User: How does this 85-residue minibinder sit on its target, the endoribonuclease YoeB?

Target: MNKVFTDIAWEDYLYWQTTDKKVLKKIHELIKDIERHGNEGLGKPEPLKYELEGLWSRRITPEHRLIYKFDDENIYILQCRGHYD

Starting design: MEDLKREVREAERAYREAKRNGNDRSSVREFRRKIYKLLRVAVDYVIELHRNPSLPRSARRRILELLDQARFLYRLFYEIPFRGR

The two are predicted to dock like this:
């Protein structure tokens, strides 16, 4: 599947590349798991509500979430730094 | 595209109101709410840009401008600490 990063998500990704590569490794693991299992699997997948309804979340760390959506061809990554709450 | 434009304006207004109020807790919460509503609308346009190669150049350019404004507002929010911790 293609990985489509928003500008926000790409900035988050680059932040992790220079700041904490263990977080980056977790992000890669989660993306691979989304490709294999959809909205079930690693990182306590959770549908978002209210303002972000229609998107999904997976836990990267206690402080950070991967927020995403996918279709048959693409995973759209909205952000991978910070906590929706 | 009118919904994206509206949400950018509303997030900008919420930012200005928070600044005017000295970044008090309630104003920052309202800015946060508007930011996430803006991001939710913005992702639909990221998908549209990716999926629709026949989108007119002027519309594509306008959408990209609004998405860049959304990214900028998101980073302003991310940089504002809660004052009433």
């Amino acid at each position: 599947m293609n990985k489509v990063f928003t500008d926000i998500a790409w900035e988050d990704y680059l932040y992790w590349q220079t700041t904490d590569k263990k977080v980056l490794k977790k992000i890669h693991e989660l993306i691979k798991d989304i490709e294999r299992h959809g909205n079930e699997g690693l990182g306590k997948p959770e549908p978002l509500k209210y303002e972000l309804e229609g998107l999904w979340s997976r836990r990267i760390t206690p402080e950070h979430r991967l927020i995403y959506k996918f279709d048959d061809e693409n995973i759209y990554i909205l952000q991978c730094r910070g906590h929706y709450d | 595209m009118e919904d994206l434009k509206r949400e950018v304006r509303e997030a900008e207004r919420a930012y200005r109101e928070a600044k005017r109020n000295g970044n008090d807790r309630s104003s920052v919460r309202e800015f946060r709410r508007k930011i996430y509503k803006l991001l939710r609308v913005a992702v639909d346009y990221v998908i549209e840009l990716h999926r629709n190669p026949s989108l007119p150049r002027s519309a594509r350019r306008r959408i990209l401008e609004l998405l860049d404004q959304a990214r900028f507002l998101y980073r302003l929010f991310y940089e504002i600490p809660f004052r009433g911790r």

Reply: Its second helix lies across the target's Leu52, Leu55, Tyr76 and Leu78, while its third meets the target helix bearing Ile8, Glu11 and Asp12. All structures and binding effects here are computed, not measured.

User: Take that as the working design. Binder Tyr78 hydrogen-bonds to target Arg81. What does Y78R do?

Reply: The replacement is predicted to be tolerated, with little change, and is not kept. Arg78 still lies against target Arg81 despite their like charges. A new salt bridge from binder Arg71 to target Asp7 may compensate.

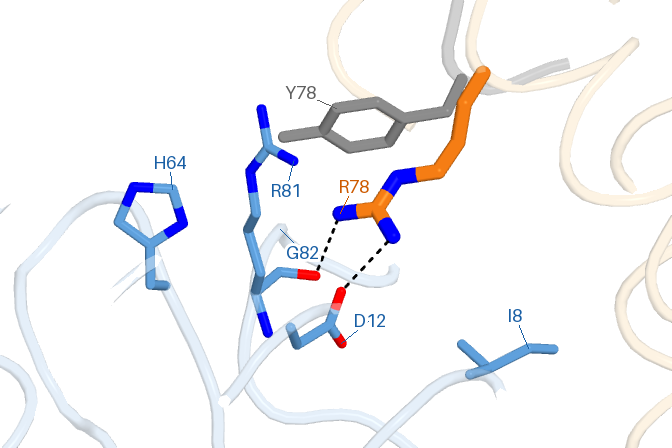
Y78R, with the old side chain gray, the new one orange, and target Ile8, Asp12 and Arg81 blue. Each close-up shows one of several predicted models, with close polar atoms joined by dashes; some don't hold up in repeat predictions, and the text doesn't count them.

User: What about K37A/R75K? Lys37 touches target Glu51; Arg75 bonds to target Glu11, Asp12 and the Ile8 backbone.

Reply: This candidate is a poorer predicted binder. Ala37 still touches Glu51, but Lys75 merely rests against Glu11. Losing arginine's polar network is a plausible cause, though neither replacement is isolated.

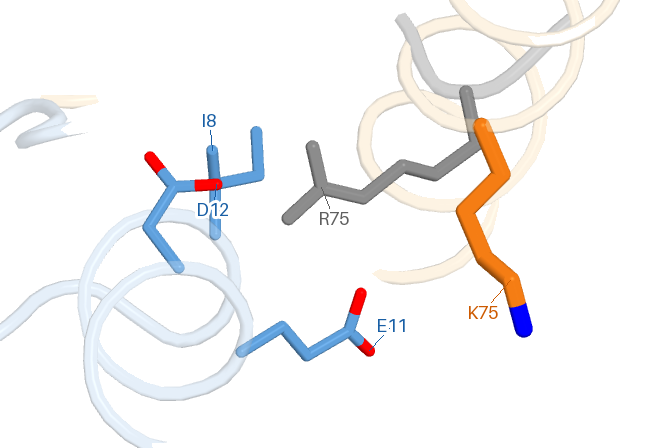
R75K beside target Ile8, Glu11 and Asp12.

User: And R40Y/V43Y/I47A? Arg40 hydrogen-bonds to the target's Glu53 backbone, while Val43 and Ile47 cover target Leu78, Lys69 and Tyr76.

Reply: Predicted binding weakens greatly, and no reliable bound arrangement emerges. Two tyrosines may crowd the interface while alanine leaves a gap.

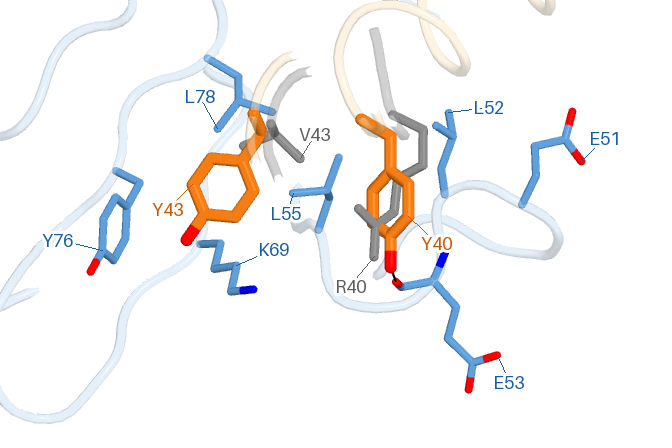
R40Y and V43Y near target Glu53, Leu55 and Leu78.

User: In Y36I/L39H, Tyr36 starts against target Leu52 and Tyr84, and Leu39 grazes target Ile8, Leu78 and Gln79. What happens?

Reply: The pair is predicted to weaken binding. Ile36 keeps both partners and His39 reaches target Leu78 and Tyr84, but binder Tyr78 leaves target Arg81. Burying polar histidine may be costly.

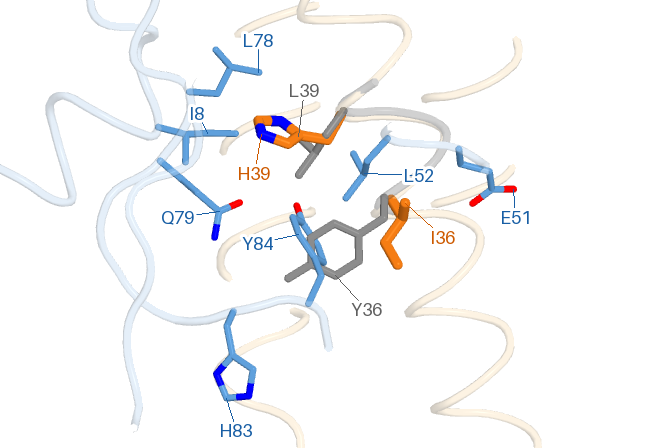
Y36I/L39H beside target Leu52, Leu78 and Tyr84.

User: Binder Tyr74 rests on target Ile8. How does Y74L fare?

Reply: It is a far poorer predicted binder, with no dependable placement. Leucine is also hydrophobic, so tyrosine's reach, ring or hydroxyl probably matters.

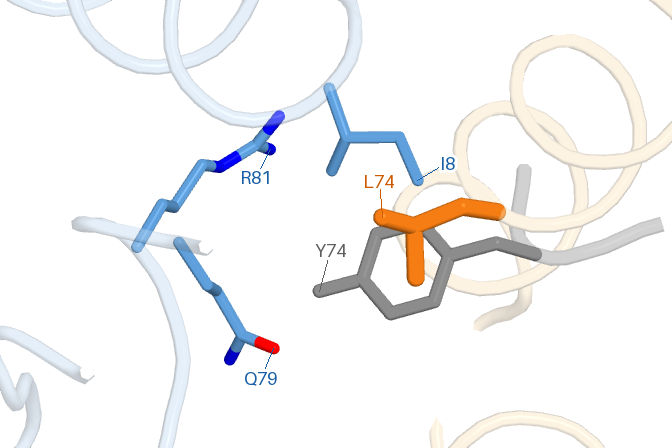
Y74L near target Ile8, Gln79 and Arg81.

User: What of I47W/R71D? Ile47 touches target Lys69 and Tyr76, and Arg71 pairs with target Glu11.

Reply: It is predicted to be severely damaging, leaving no credible complex. Tryptophan may be too bulky, and target Asp7 and Glu11 may repel aspartate.

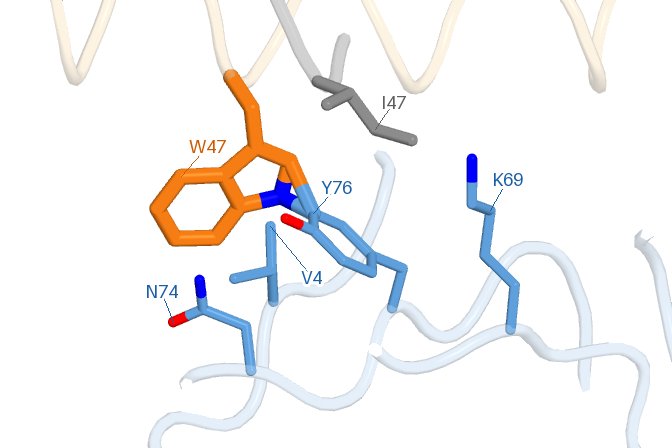
I47W near target Lys69 and Tyr76.

User: Consider R33E/R51H/R75A. Arg33 touches target Glu51, Arg51 pairs with target Asp71, and Arg75 with target Glu11 and Asp12.

Reply: Modelled binding is much weaker, and the binder's position is uncertain. Removing three positive charges facing acidic residues probably spoils the charge match.

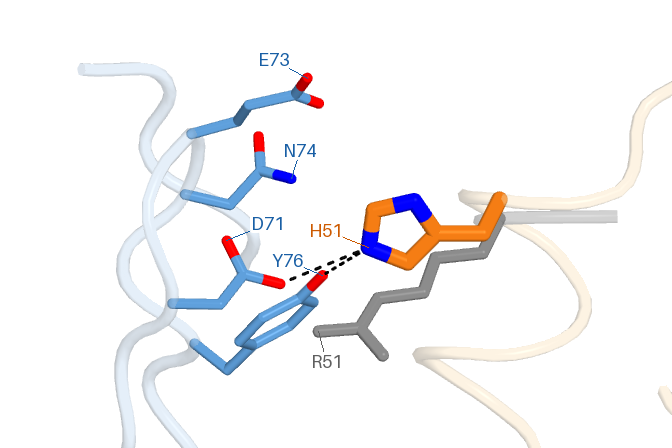
R51H near target Asp71 and Tyr76.

User: Binder Val43 touches target Leu78. What does V43M do?

Reply: It gives a far better predicted binder and becomes the working design. Met43 reaches target Leu55 and Tyr76 as well as Leu78. Its long, flexible side chain seems to fill hydrophobic space that valine cannot.

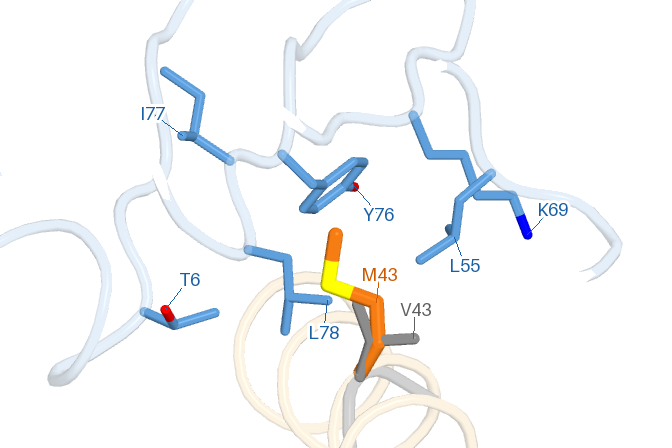
V43M among target Leu55, Tyr76 and Leu78.

User: And R33K/R75M? Arg33 meets target Glu51, and Arg75 bonds to target Ile8, Glu11 and Asp12.

Reply: The pair is predicted to weaken binding sharply. Lys33 finds no lasting partner, and Met75 only touches Glu11. Uncharged methionine cannot form salt bridges, which likely contributes.

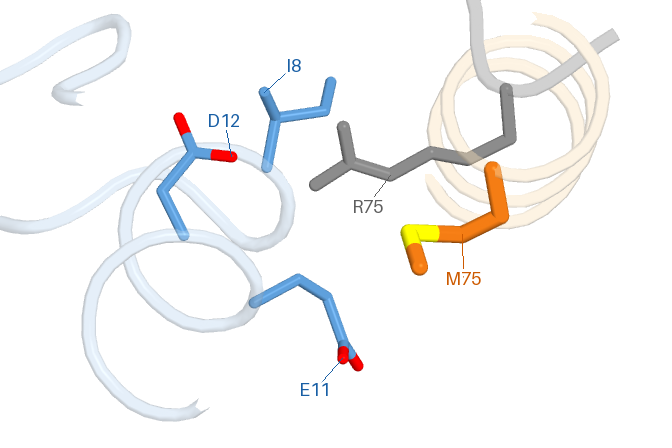
R75M beside target Ile8, Glu11 and Asp12.

User: How about Y36N/Y78R? Tyr36 contacts target Glu51, Leu52 and Tyr84; Tyr78 bonds to target Arg81.

Reply: This is predicted to be advantageous, and both replacements carry forward. Asn36 hydrogen-bonds to the Tyr84 backbone, while Arg78 takes over target Asp12 from binder Arg75. Y78R alone is neutral in the starting design, so the gain may come from Asn36 or the combination.

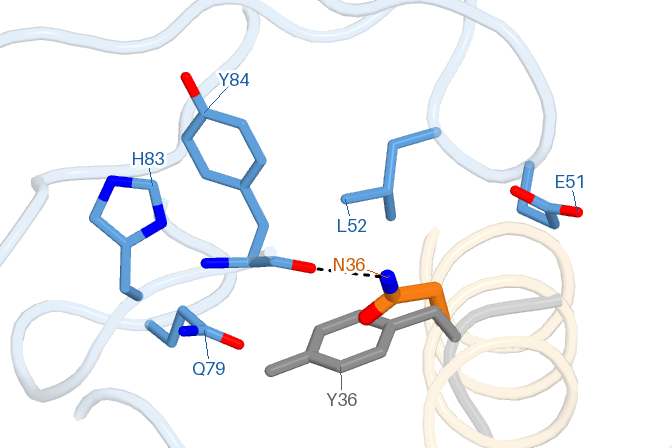
Y36N near target Leu52 and Tyr84.

User: What about N36H/R51K/R71N? Asn36 bonds to target Tyr84, while Arg51 and Arg71 pair with target Asp71 and Glu11, respectively.

Reply: The trio is predicted to strengthen binding and joins the working design. His36 keeps the backbone bond and adds one to target Asp85. Lys51 retains its salt bridge, and Asn71 touches only target Ile8. The added bond may help, but credit cannot be divided.

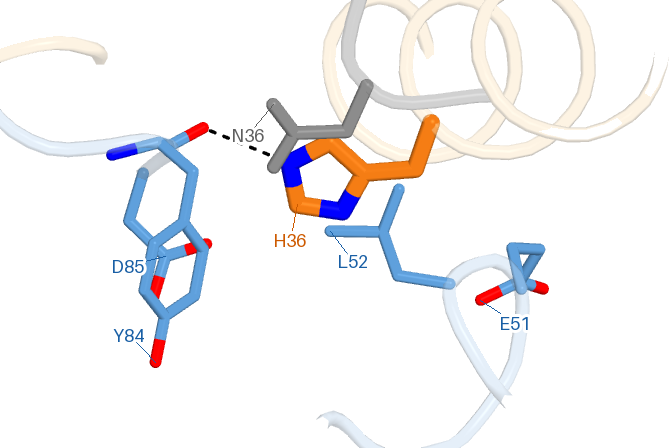
N36H near target Leu52, Tyr84 and Asp85.

User: And K37H/R40I/V46K? Lys37 touches target Glu51, Arg40 meets target Leu52, Glu53 and Leu55, and Val46 touches target Thr6.

Reply: This candidate is a much poorer predicted binder. The binder shifts: Lys46 pairs with target Asp7, Ile40 meets target Lys69, and His37 loses steady contact. The new salt bridge apparently cannot offset the lost hold around target Glu51.

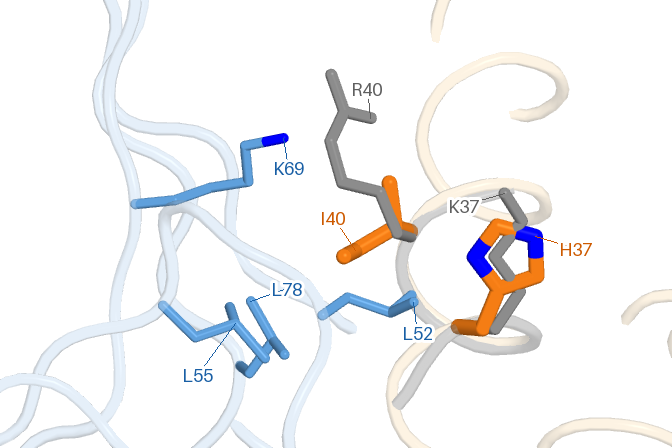
R40I and K37H near target Leu52 and Lys69, with the old binder overlaid on the new pose.

User: Consider H36Y/M43I/F77L. His36 bonds to target Tyr84 and Asp85, Met43 covers target Tyr76 and Leu78, and Phe77 touches Asp85.

Reply: Predicted binding weakens. Tyr36 bonds to target Gln79 instead, Ile43 trades Tyr76 for target Thr6, and Leu77 disengages. Releasing the target's terminal Asp85 may be part of the cost.

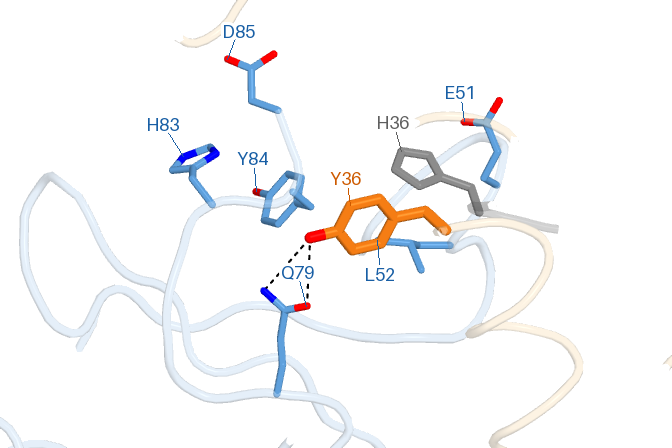
H36Y near target Gln79, Tyr84 and Asp85.

User: What of R40E/M43F/Y74L? Arg40 and Met43 cover the target's leucines, while Tyr74 touches target Ile8 and bonds to target Gln79.

Reply: It is predicted to be very damaging, with no trustworthy complex to inspect. Y74L might suffice, given its effect alone.

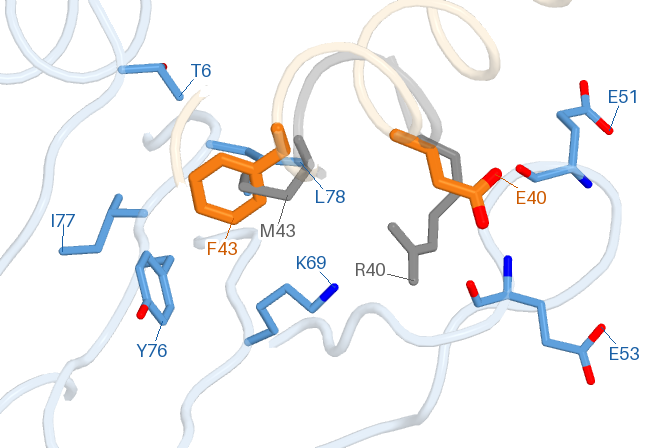
M43F and R40E near target Glu51, Glu53, Tyr76 and Leu78.

User: Binder His36 touches target Leu52 and bonds to target Tyr84 and Asp85. What does H36D do?

Reply: The result is a poorer predicted binder. Asp36 keeps Leu52 but loses both hydrogen bonds, plausibly because acidic Asp85 repels it.

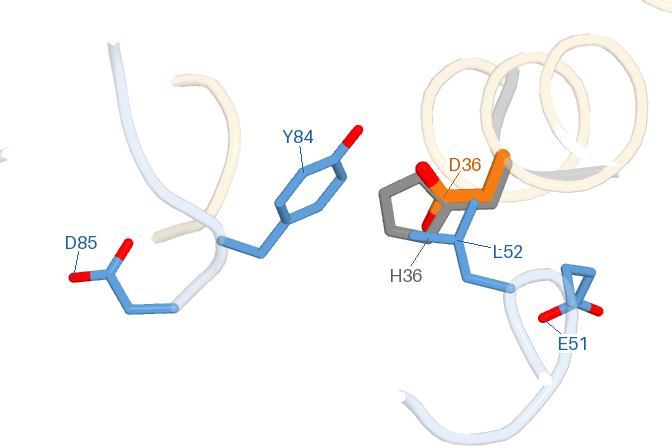
H36D near target Leu52, Tyr84 and Asp85.

User: And R40I/R78E? Arg40 bonds to the target's Glu53 backbone, and Arg78 to target Asp12 and the Arg81 backbone.

Reply: Binding is predicted to weaken greatly. Ile40 touches only target Leu55, and Glu78 scarcely reaches Arg81. Isoleucine's side chain cannot hydrogen-bond and glutamate shares Asp12's charge, so both may contribute.

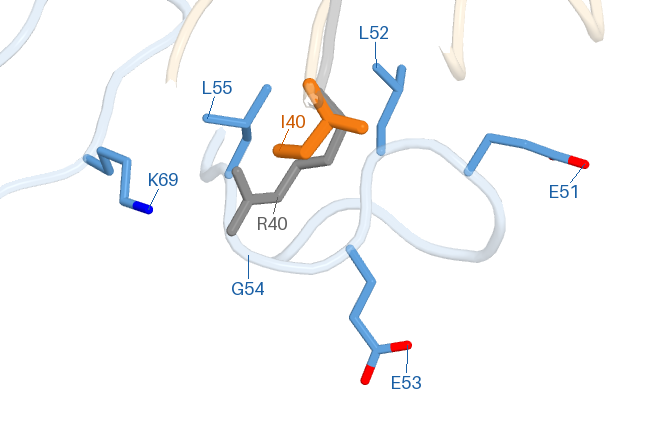
R40I near target Leu52, Glu53 and Leu55.

User: How does R40D/Y74V fare? Arg40 spans target Leu52, Glu53 and Leu55; Tyr74 meets target Ile8 and Gln79.

Reply: It is a far poorer predicted binder. Asp40 puts negative charge near target Glu51, and Val74 only brushes Gln79. Repulsion and lost reach are likely causes.

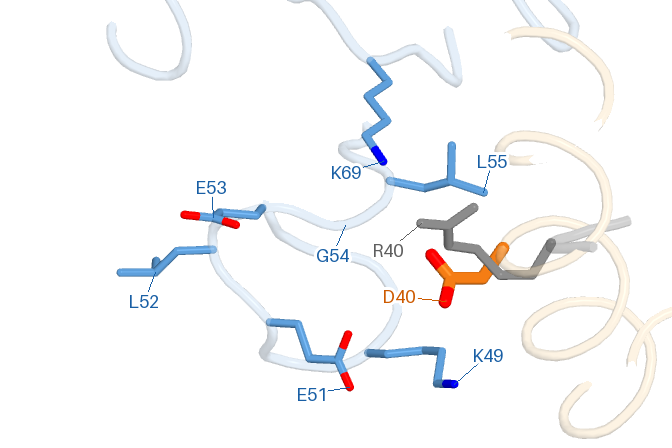
R40D near target Glu51, Glu53 and Leu55.

User: What about M43W/N71Y/Y74T? Met43 covers target Tyr76 and Leu78, while Asn71 and Tyr74 share target Ile8.

Reply: Together they are predicted to be highly damaging. Trp43 and Tyr71 touch more of the target, but Thr74 has no stable contact. The extra bulk may fit poorly or fail to make up for losing Tyr74.

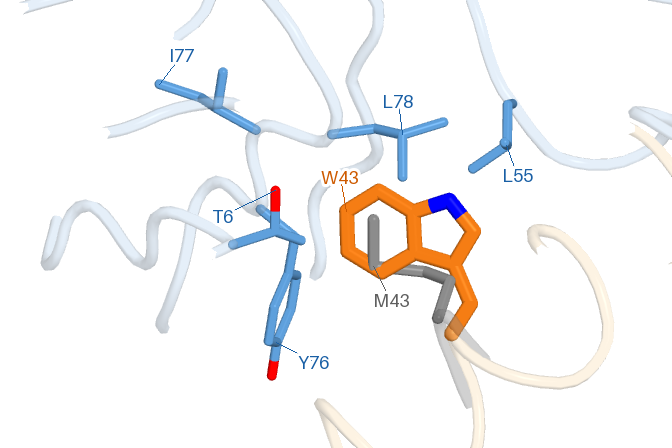
M43W among target Thr6, Leu55, Tyr76 and Leu78.

User: Binder Asn71 rests against target Ile8. What does N71L do?

Reply: It is predicted to weaken binding severely. Leu71 touches target Asp7 and Ile8, while binder His36 and Tyr74 lose their bonds to target Tyr84 and Gln79. Subtle repositioning is possible, but the local contacts do not explain so large an effect.

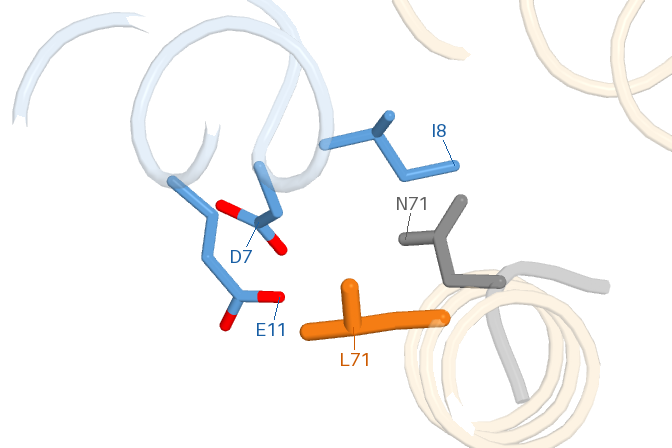
N71L beside target Asp7, Ile8 and Glu11.

User: Which design is best overall?

Reply: The working design, carrying Y36H/V43M/R51K/R71N/Y78R, is a far better predicted binder than the start, with a confidently modelled interface.

Final design: MEDLKREVREAERAYREAKRNGNDRSSVREFRRKIHKLLRVAMDYVIELHKNPSLPRSARRRILELLDQANFLYRLFREIPFRGR

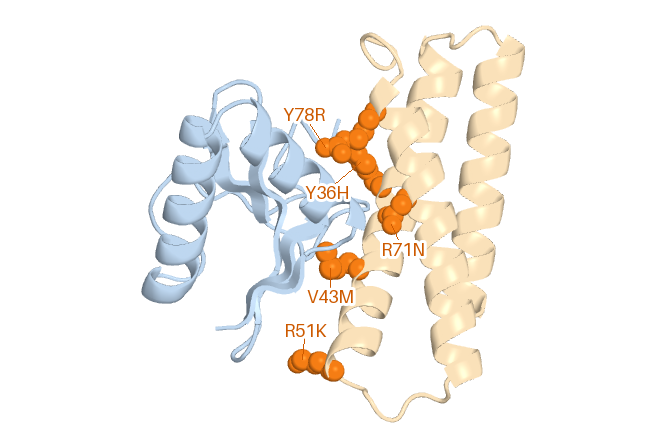
The final complex, with the target pale blue, the binder pale orange and changed side chains as orange spheres.

User: What does this target want from a binder?

Reply: The predictions most clearly favor flexible, hydrophobic methionine at binder position 43, against target Tyr76 and Leu78, and tyrosine at 74, between target Ile8 and Gln79. They prefer a hydrogen-bond donor such as histidine at 36, facing target Tyr84 and Asp85, and asparagine over leucine at 71.

Combined replacements suggest keeping binder Arg40 for the target's Glu53 backbone and nearby leucines. They also support arginines at 33, 75 and 78 and a positive charge at 51, all facing acidic target residues. The predictions disfavor acidic side chains at 33, 36, 40 and 78, and smaller substitutes for binder Tyr74. Aromatics at 43 appear only in much poorer predicted binders, though always alongside other replacements.